Engineer: A phenylalanine in a loop is the only aromatic residue at this site on the arginine repressor of Streptococcus pneumoniae.

The target sequence is MRKRDRHQLIKKMITEEKLSTQKEIQDRLEAHNVCVTQTTLSRDLREIGLTKVKKNDMVYYVLVNETEKIDLVEFLSHHLEGVARAEFTLVLHTKLGEASVLANIVDVNKDEWILGTVAGANTLLVICRDQHVAKLMEDRLLDLMKDK

The starting minibinder is SPIRSESAYYTVYAFLAAYAEGRPYPGSSGYNPEVVYAMLRYFRHFPEERRKKLRPLVIRGYRKLLREAKDLTPEQRAEAERRLREVEAELAQ

Modelled complex:
């Protein structure tokens, strides 16, 4: 098995299970007929970018790029009084004074499909990379806000 | 359809005024050229009465963006120049 395919399998396994040790990962690989030394596996884990986190007294591997991320659309849906869109820009209406707080949360948690934010007193403009992304966000926000 | 939100208008106005005057804008950690360019284009979505008030700021904003932004592609720069000429022509009427 190629290194790339082995790395993909490891990533899939840690996403689907809470694995706490290299031995547990090695045992799961062996169950898929992939035998590697502990030295090779240790190098694989570093190259993939895994780390251990502790939650509820449980320690397990996660991908570094998945730590501390939140579902921004879900989060925003609980804090908005209204949503509109103009092309690639969302117009989010908030309570007075909340727009800048929400802007900071978006800016810290955004990925490349959000270019940035502009906050007023009770209005938050979210600048999306394109209008397709903006439409998807608008639709999901409206759906989530409707279910309250 | 046109955006009629007063708060959206004042937000765009305040952002563009701060940008044009070289002042920091609260709630953002600076002036990302793509965000600035988006806000400069965004004024088109307001009713004419609001667009009329924004045009002088939009013109100043485009001139500043074109003068100072380092990360615009040649295509983005050419499009911004075209849009600036359009707004300038509108103000001259």
């Amino acid at each position: 098995m190629r290194k790339r395919d082995r790395h993909q399998l490891i990533k899939k396994m840690i996403t689907e299970e809470k694995l706490s040790t290299q031995k547990e990962i090695q045992d799961r690989l062996e169950a898929h007929n992939v035998c590697v030394t502990q030295t090779t596996l240790s190098r694989d884990l570093r190259e993939i970018g895994l780390t251990k986190v502790k939650k509820n007294d449980m320690v397990y591997y996660v991908l570094v790029n998945e730590t501390e991320k939140i579902d921004l659309v879900e989060f925003l849906s609980h804090h908005l009084e209204g949503v509109a869109r103009a092309e690639f820009t969302l117009v989010l209406h908030t309570k007075l004074g909340e727009a800048s707080v929400l802007a900071n949360i978006v800016d810290v948690n955004k990925d490349e499909w959000i270019l940035g934010t502009v906050a007023g007193a009770n209005t938050l403009l979210v600048i999306c990379r394109d209008q397709h992304v903006a439409k998807l966000m608008e639709d999901r926000l409206l759906d989530l806000m409707k279910d309250k | 359809s046109p955006i009629r939100s007063e708060s959206a208008y004042y937000t765009v106005y305040a952002f563009l005024a701060a940008y044009a005057e070289g002042r920091p804008y609260p709630g953002s950690s600076g002036y990302n050229p793509e965000v600035v360019y988006a806000m400069l284009r965004y004024f088109r979505h307001f009713p004419e009465e609001r667009r009329k008030k924004l045009r002088p700021l939009v013109i100043r904003g485009y001139r500043k963006l074109l003068r100072e932004a380092k990360d615009l592609t040649p295509e983005q720069r050419a499009e911004a120049e075209r849009r600036l000429r359009e707004v300038e022509a509108e103000l001259a009427q």

How do they meet?

Analyst: That residue is the target's Phe88, and the binder's second helix lies against it and the neighbouring strands. The first helix and a loop reach the target's Val118 to Gly120. Every structure and outcome here comes from structure prediction, with no binding measured.

Engineer: What does Ser7Gly do in the binder's first helix?

Analyst: It is predicted to boost binding greatly, and becomes the incumbent, the design to beat. Ser7 hydrogen-bonds to the target's Thr123, whereas Gly7 only grazes Asn122 and Thr123. Giving up a hydrogen bond doesn't explain a gain, though the helix may settle differently.

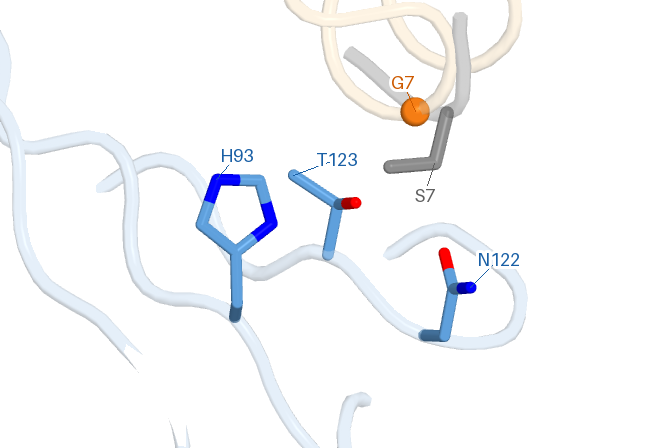
Ser7Gly near the target's His93, Asn122 and Thr123, with the old side chain gray, the new one orange and target residues blue. These views use one predicted model apiece and draw its polar contacts as dashes; a bond that most other predictions lack is treated as absent in the text.

Engineer: And Tyr10Asp/Glu34Lys?

Analyst: Predicted affinity is much higher, so both swaps join the incumbent. Position 10, in the first helix, has no lasting contact either way. In the second helix, Lys34 rests against the target's Leu115, which Glu34 only brushes. The binder also gains contacts from Val35 to Ile127 and Tyr42 to Val91, and a salt bridge from Arg41 to Glu87. This mutant alone can't divide the credit.

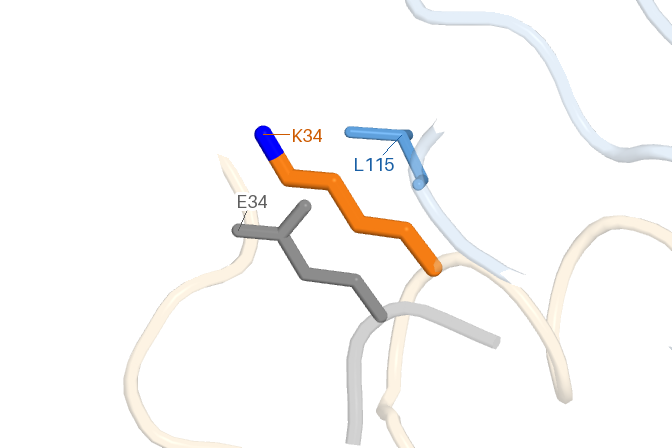
Glu34Lys beside the target's Leu115.

Engineer: What if Lys34Glu reverses just one of those?

Analyst: That is predicted to weaken binding, so Lys34 stays. Glu34 still lies against Leu115, but the binder's Tyr42 loses Val91. Lysine evidently contributes here, although the local contacts don't show why.

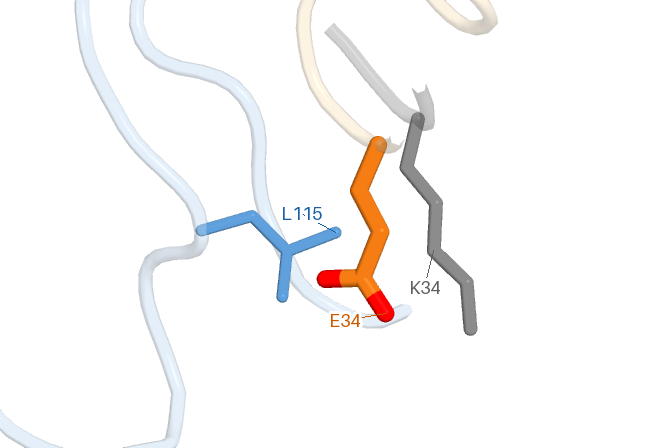
Lys34Glu beside the target's Leu115.

Engineer: How does Ser1Asn/Val35Ala fare?

Analyst: It is predicted to bind far more weakly. At the binder's tip, Asn1 loses a faint touch on the target's Ala84. In the second helix, Val35 fits against Gly116 and Ile127, while alanine hardly reaches Ile127. Lost hydrophobic packing is a plausible cause, but the swaps aren't separated.

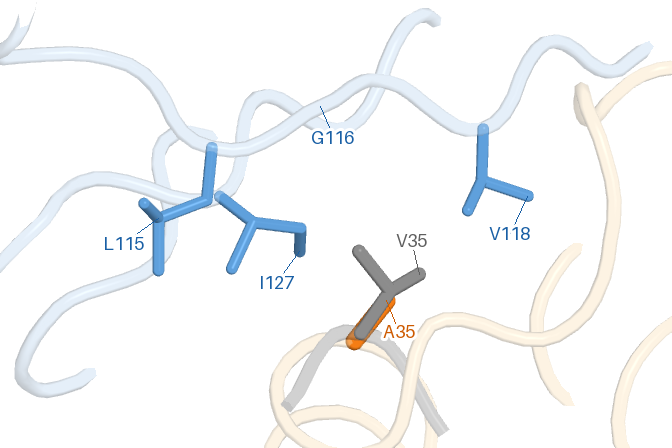
Val35Ala with the target's Leu115, Gly116, Val118 and Ile127.

Engineer: What about Lys34Glu/Arg44Glu?

Analyst: Predicted affinity is essentially unchanged, and the incumbent stands. Glu34 keeps the Leu115 contact. The binder's Arg44, in the second helix, trades a salt bridge with the target's Glu87 for a like charge close by. Both swaps look unfavorable, so the contacts don't explain the tie.

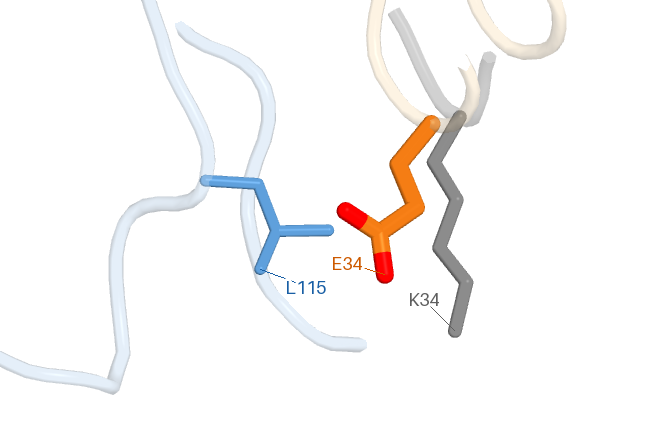
Lys34Glu next to the target's Leu115.

Engineer: And Ala38Lys, midway along that helix?

Analyst: It is predicted to impair binding. Ala38 nestles against the target's Phe88 and Ile127. Lysine keeps those, reaches Leu115 and Arg129, and hydrogen-bonds to the Arg129 backbone. However, although the binder's Val35 picks up Leu115, it loses Gly116, while Lys34 loses Leu115 and Tyr42 loses Val91. The longer chain seems to displace its neighbours.

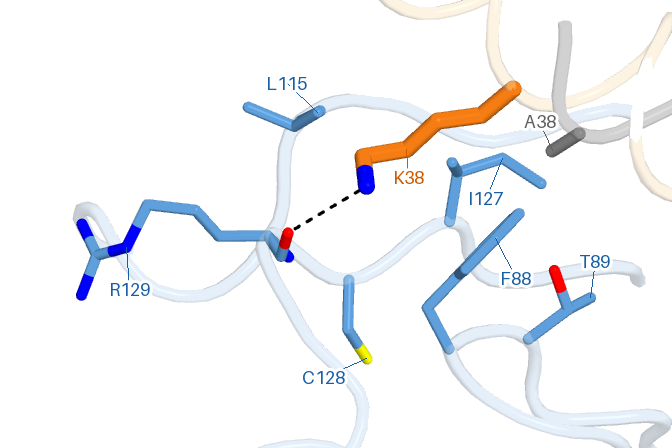
Ala38Lys among the target's Phe88, Thr89, Leu115, Ile127, Cys128 and Arg129.

Engineer: What comes of Ala8Leu/Arg44Phe?

Analyst: Predicted affinity is far lower. In the first helix, Ala8 makes a backbone hydrogen bond to the target's Thr123, whereas leucine leans on Val91 and Leu125. Phe44 forfeits the Glu87 salt bridge. The binder's Tyr42 gains Leu125, but Val35 loses Gly116, Met39 loses Ile127 and His45 loses Ala86. Bulk at position 8 may shift the second helix, though either swap could matter.

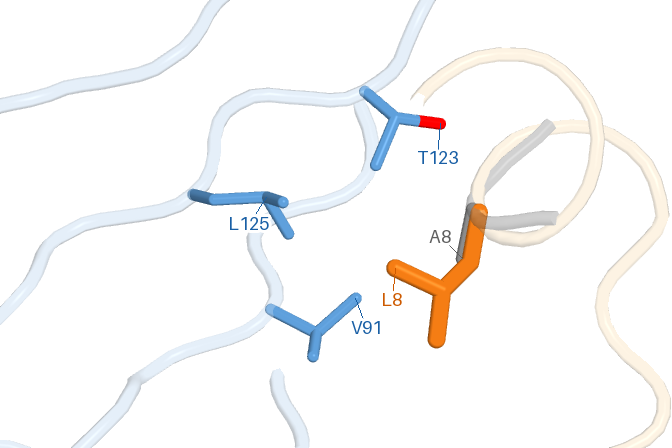
Ala8Leu with the target's Val91, Thr123 and Leu125.

Engineer: Where does Pro2Lys/Arg44Leu land?

Analyst: This mutant is predicted to diminish binding. Pro2, in the binder's opening loop, lies over the target's Gly82, Val83, Ala84 and Val91, a largely nonpolar patch suited to its ring. Lysine finds no stable partner, and Leu44 gives up the Glu87 salt bridge. A new contact from the binder's Arg4 to His93 apparently doesn't compensate.

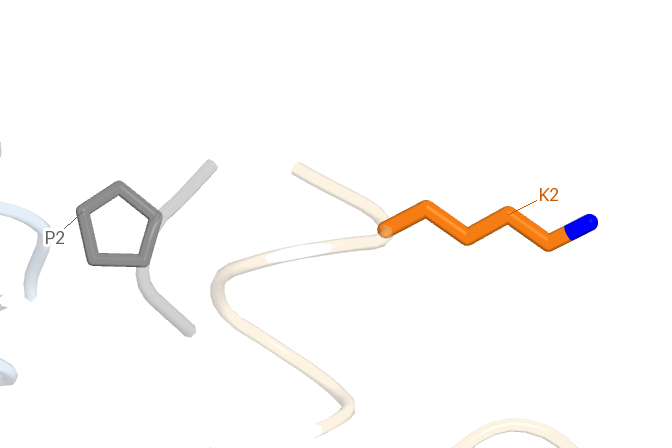
Pro2Lys, with the old binder overlaid on the new pose and no target residue near enough to draw.

Engineer: And Gly7Glu/Lys34Glu?

Analyst: Predicted binding holds about level, so neither swap is kept. Glu7 skims the target's Thr123, and Glu34 stays against Leu115. The binder's Ile3 gains Gly82, Val83 and His93, which might offset the cost of Glu34. Position 7 can evidently hold more than glycine in this setting.

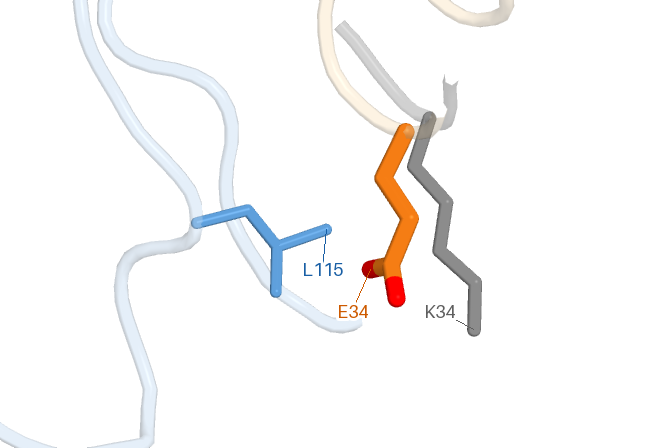
Lys34Glu alongside the target's Leu115.

Engineer: What does Tyr37Phe do?

Analyst: It is predicted to weaken binding. Tyr37, in the second helix, lightly touches the target's Phe88, and without the hydroxyl that contact fades. So faint a contact is an incomplete explanation.

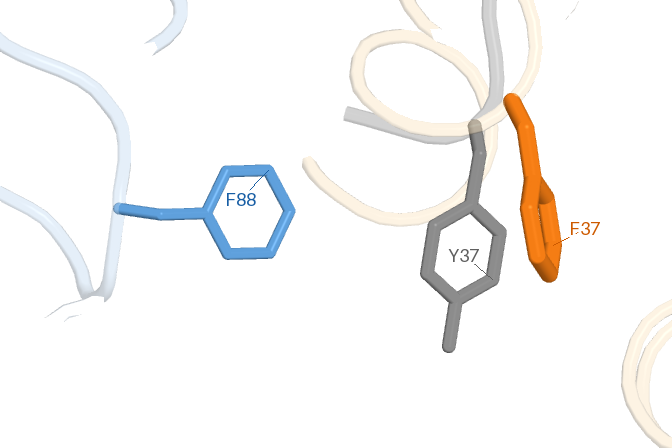
Tyr37Phe near the target's Phe88.

Engineer: How about Gly27Ala/Arg44Met?

Analyst: This mutant is predicted to bind more tightly and becomes the incumbent. In the loop between the first and second helices, Ala27 keeps glycine's backbone hydrogen bond with the target's Ala119 and adds packing against it. The binder's Ser28 now meets Val118, while Ser29 meets Gly116 and hydrogen-bonds to Asp107. Met44 loses the Glu87 salt bridge. A better-seated loop may outweigh that loss, but neither swap is isolated.

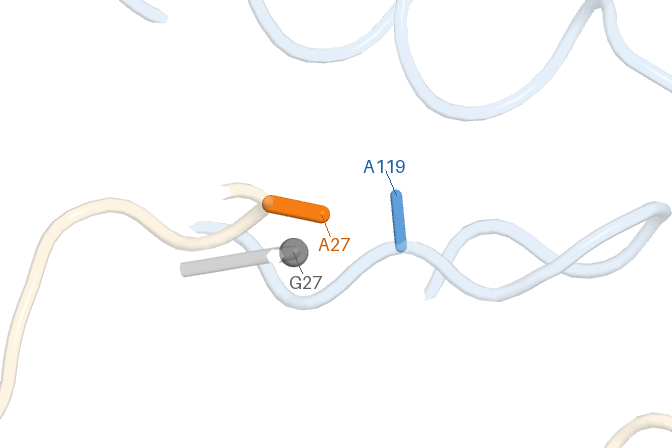
Gly27Ala beside the target's Ala119.

Engineer: From there, what does Ala8Tyr/Lys34Trp give?

Analyst: Much lower predicted affinity. Ala8 now just brushes the target's Thr123, while tyrosine reaches Val91 and Leu125. Trp34 adds Phe88 to the Leu115 contact. Yet the binder's Pro2 and Ile3 leave Ala84, and Ile3 leaves Arg85. The added bulk may lever the opening loop away.

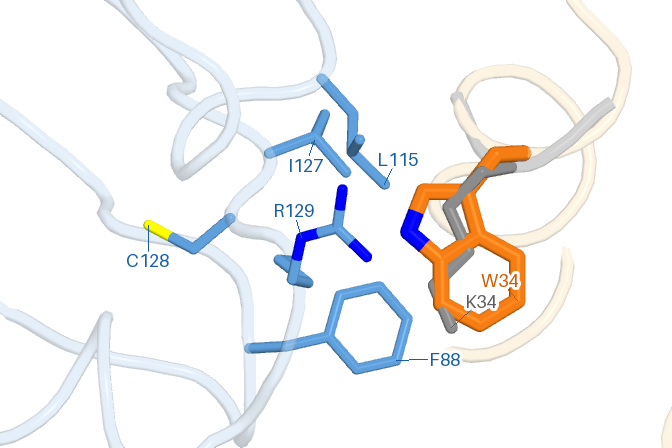
Lys34Trp with the target's Phe88, Leu115, Ile127, Cys128 and Arg129.

Engineer: And Tyr25Trp, in the connecting loop?

Analyst: It is predicted to impair binding severely. Tyr25 lies against the target's Val118 and hydrogen-bonds to the Ala119 backbone. Tryptophan keeps only the packing. The binder's Ala27 also loses both its hydrogen bond and its packing with Ala119, and Ile3 loses Ala84. Tyrosine's size and hydroxyl probably hold this loop in register.

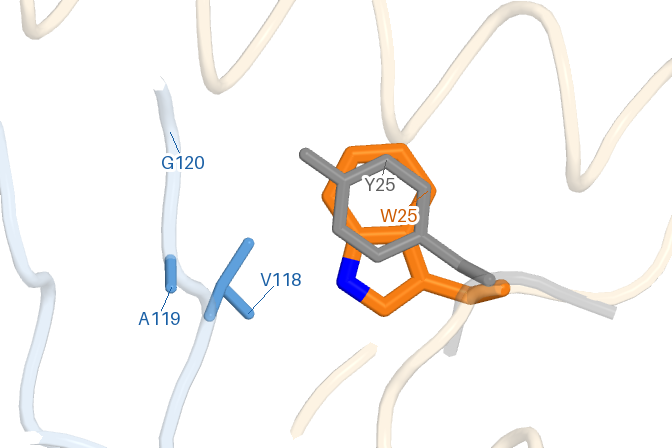
Tyr25Trp near the target's Val118, Ala119 and Gly120.

Engineer: What happens with Ser29Lys/Met39Phe?

Analyst: Predicted affinity is far lower, and the mutant can't be placed reliably on the target. In the incumbent, the loop's Ser29 touches the target's Gly116 and hydrogen-bonds to Asp107 and to Thr117, backbone included. Met39, in the second helix, fits among Val118, Leu125 and Ile127. A long lysine or a rigid ring could spoil either fit, but there is no trustworthy pose to say which.

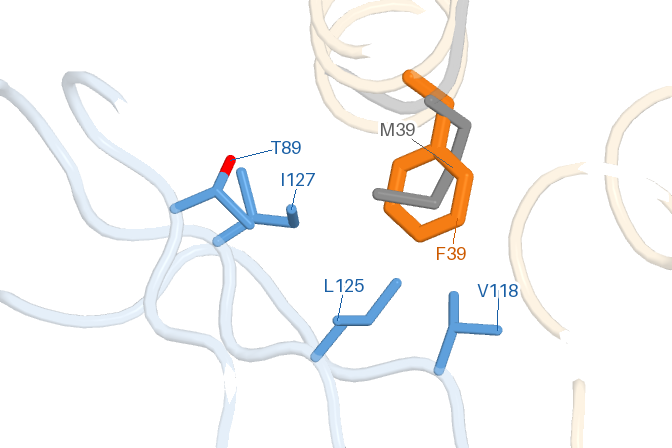
Met39Phe with the target's Thr89, Val118, Leu125 and Ile127.

Engineer: And Tyr37Phe/Tyr42Leu?

Analyst: It is predicted to leave binding about the same, and the incumbent stays. Phe37 loses the target's Phe88. Tyr42, further along the second helix, spans Ala86, Thr89 and Val91, while leucine keeps only Thr89. The binder's Pro2 and Ile3 also slip off Ala84, and Ile3 off Arg85. The contacts don't explain why these losses are tolerated.

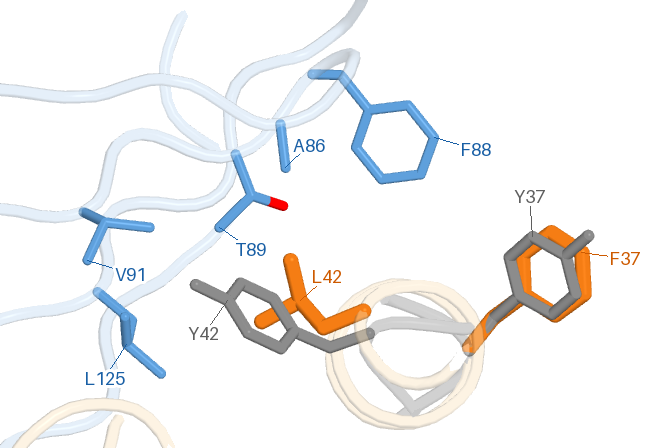
Tyr37Phe/Tyr42Leu with the target's Ala86, Phe88, Thr89, Val91 and Leu125.

Engineer: What about Ile3Met/Gly7Asn?

Analyst: The pair is predicted to diminish binding. Ile3 sits against the target's Ala84 and Arg85, whereas methionine takes Ala84 and Val91, and the binder's Pro2 loses Ala84. Asn7 only skims Thr123. The opening loop seems to rearrange, and either swap could be responsible.

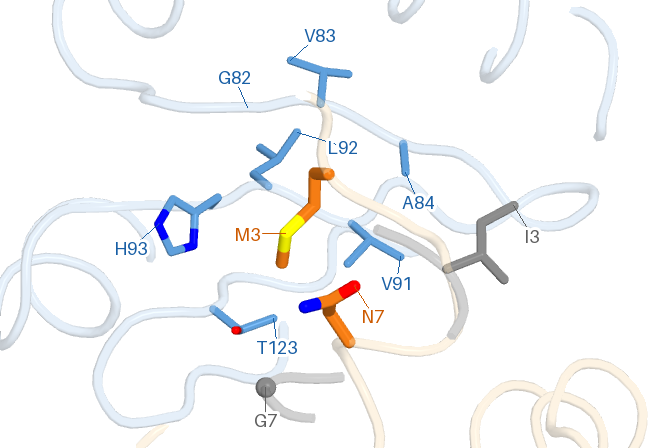
Ile3Met/Gly7Asn, with the old binder overlaid on the new pose, near the target's Gly82, Val83, Ala84, Val91, Leu92, His93 and Thr123.

Engineer: How does Ser29Gly/Arg41Glu come out?

Analyst: It is predicted to bind much more weakly. Gly29 loses serine's whole network with the target's Asp107, Gly116 and Thr117. Arg41, in the second helix, lies along Glu87 and Phe88 and forms a salt bridge with Glu87. Glutamate keeps none of this and may be repelled. The binder's Pro2 and Ile3 lose their hold on Ala84 and Arg85 too. Both swaps remove polar anchors, so their shares are unknown.

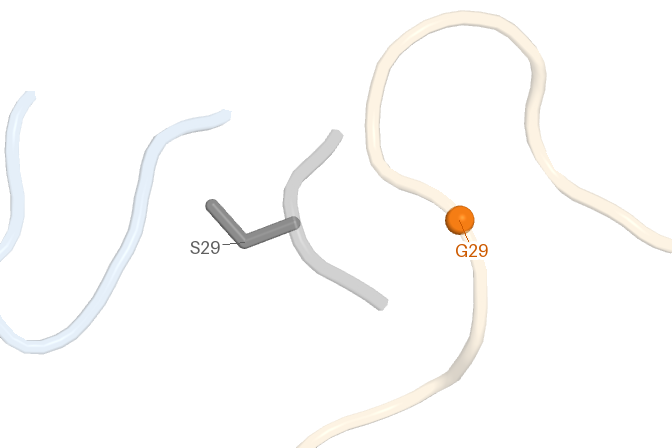
Ser29Gly, with the old binder overlaid on the new pose and no target residue within drawing range.

Engineer: And Ala8Ile by itself?

Analyst: It is predicted to weaken binding. Isoleucine exchanges alanine's light touch on the target's Thr123 for Val91 and His93, but the binder's Pro2 loses Ala84, Ile3 loses Arg85 and Thr11 loses Leu125. Together with the leucine and tyrosine mutants, this suggests that bulk at position 8 disrupts more than it adds.

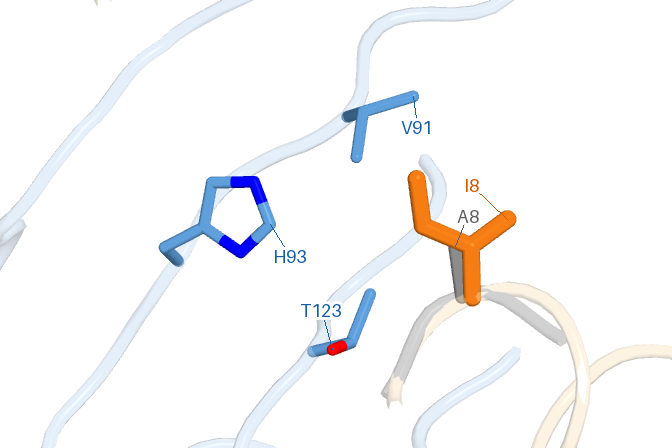
Ala8Ile with the target's Val91, His93 and Thr123.

Engineer: Which design is best overall?

Analyst: The one carrying Ser7Gly/Tyr10Asp/Gly27Ala/Glu34Lys/Arg44Met. Its predicted affinity is far higher than the starting design's, and its interface is modelled with confidence.

Its sequence is SPIRSEGAYDTVYAFLAAYAEGRPYPASSGYNPKVVYAMLRYFMHFPEERRKKLRPLVIRGYRKLLREAKDLTPEQRAEAERRLREVEAELAQ

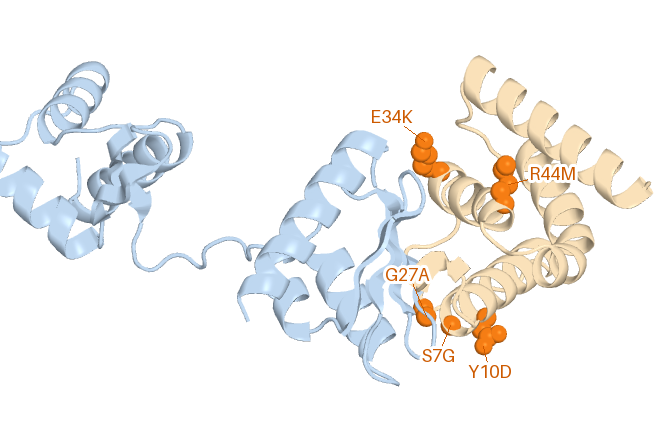
The whole final complex, with the target pale blue, the binder pale orange and side chains that differ from the start as orange spheres.

Engineer: So what does this target want from a binder?

Analyst: The predictions favor close nonpolar packing on its Phe88, Val118, Leu125 and Ile127, supplied by the binder's Val35, small Ala38 and flexible Met39, with Thr11 and Phe15 alongside. They favor a loop that hydrogen-bonds to the target's Thr117, Ala119 and Asp107, using Tyr25, Ala27 and a small, polar Ser29. At the edges, the preferred design has Pro2 and Ile3 against Ala84, Lys34 beside Leu115 and a positive Arg41 facing Glu87. Glycine is favored over serine at position 7. Leucine at position 42 is tolerated together with Phe37, and the salt bridge from position 44 appears dispensable.

The predictions argue against bulk at position 8, lysine at 38 and tryptophan at 25. Paired swaps also suggest avoiding a smaller residue at 35, a ring at 39, a negative charge at 41 or the loss of Ser29. On this surface, a larger side chain often gains its own contacts at the expense of others.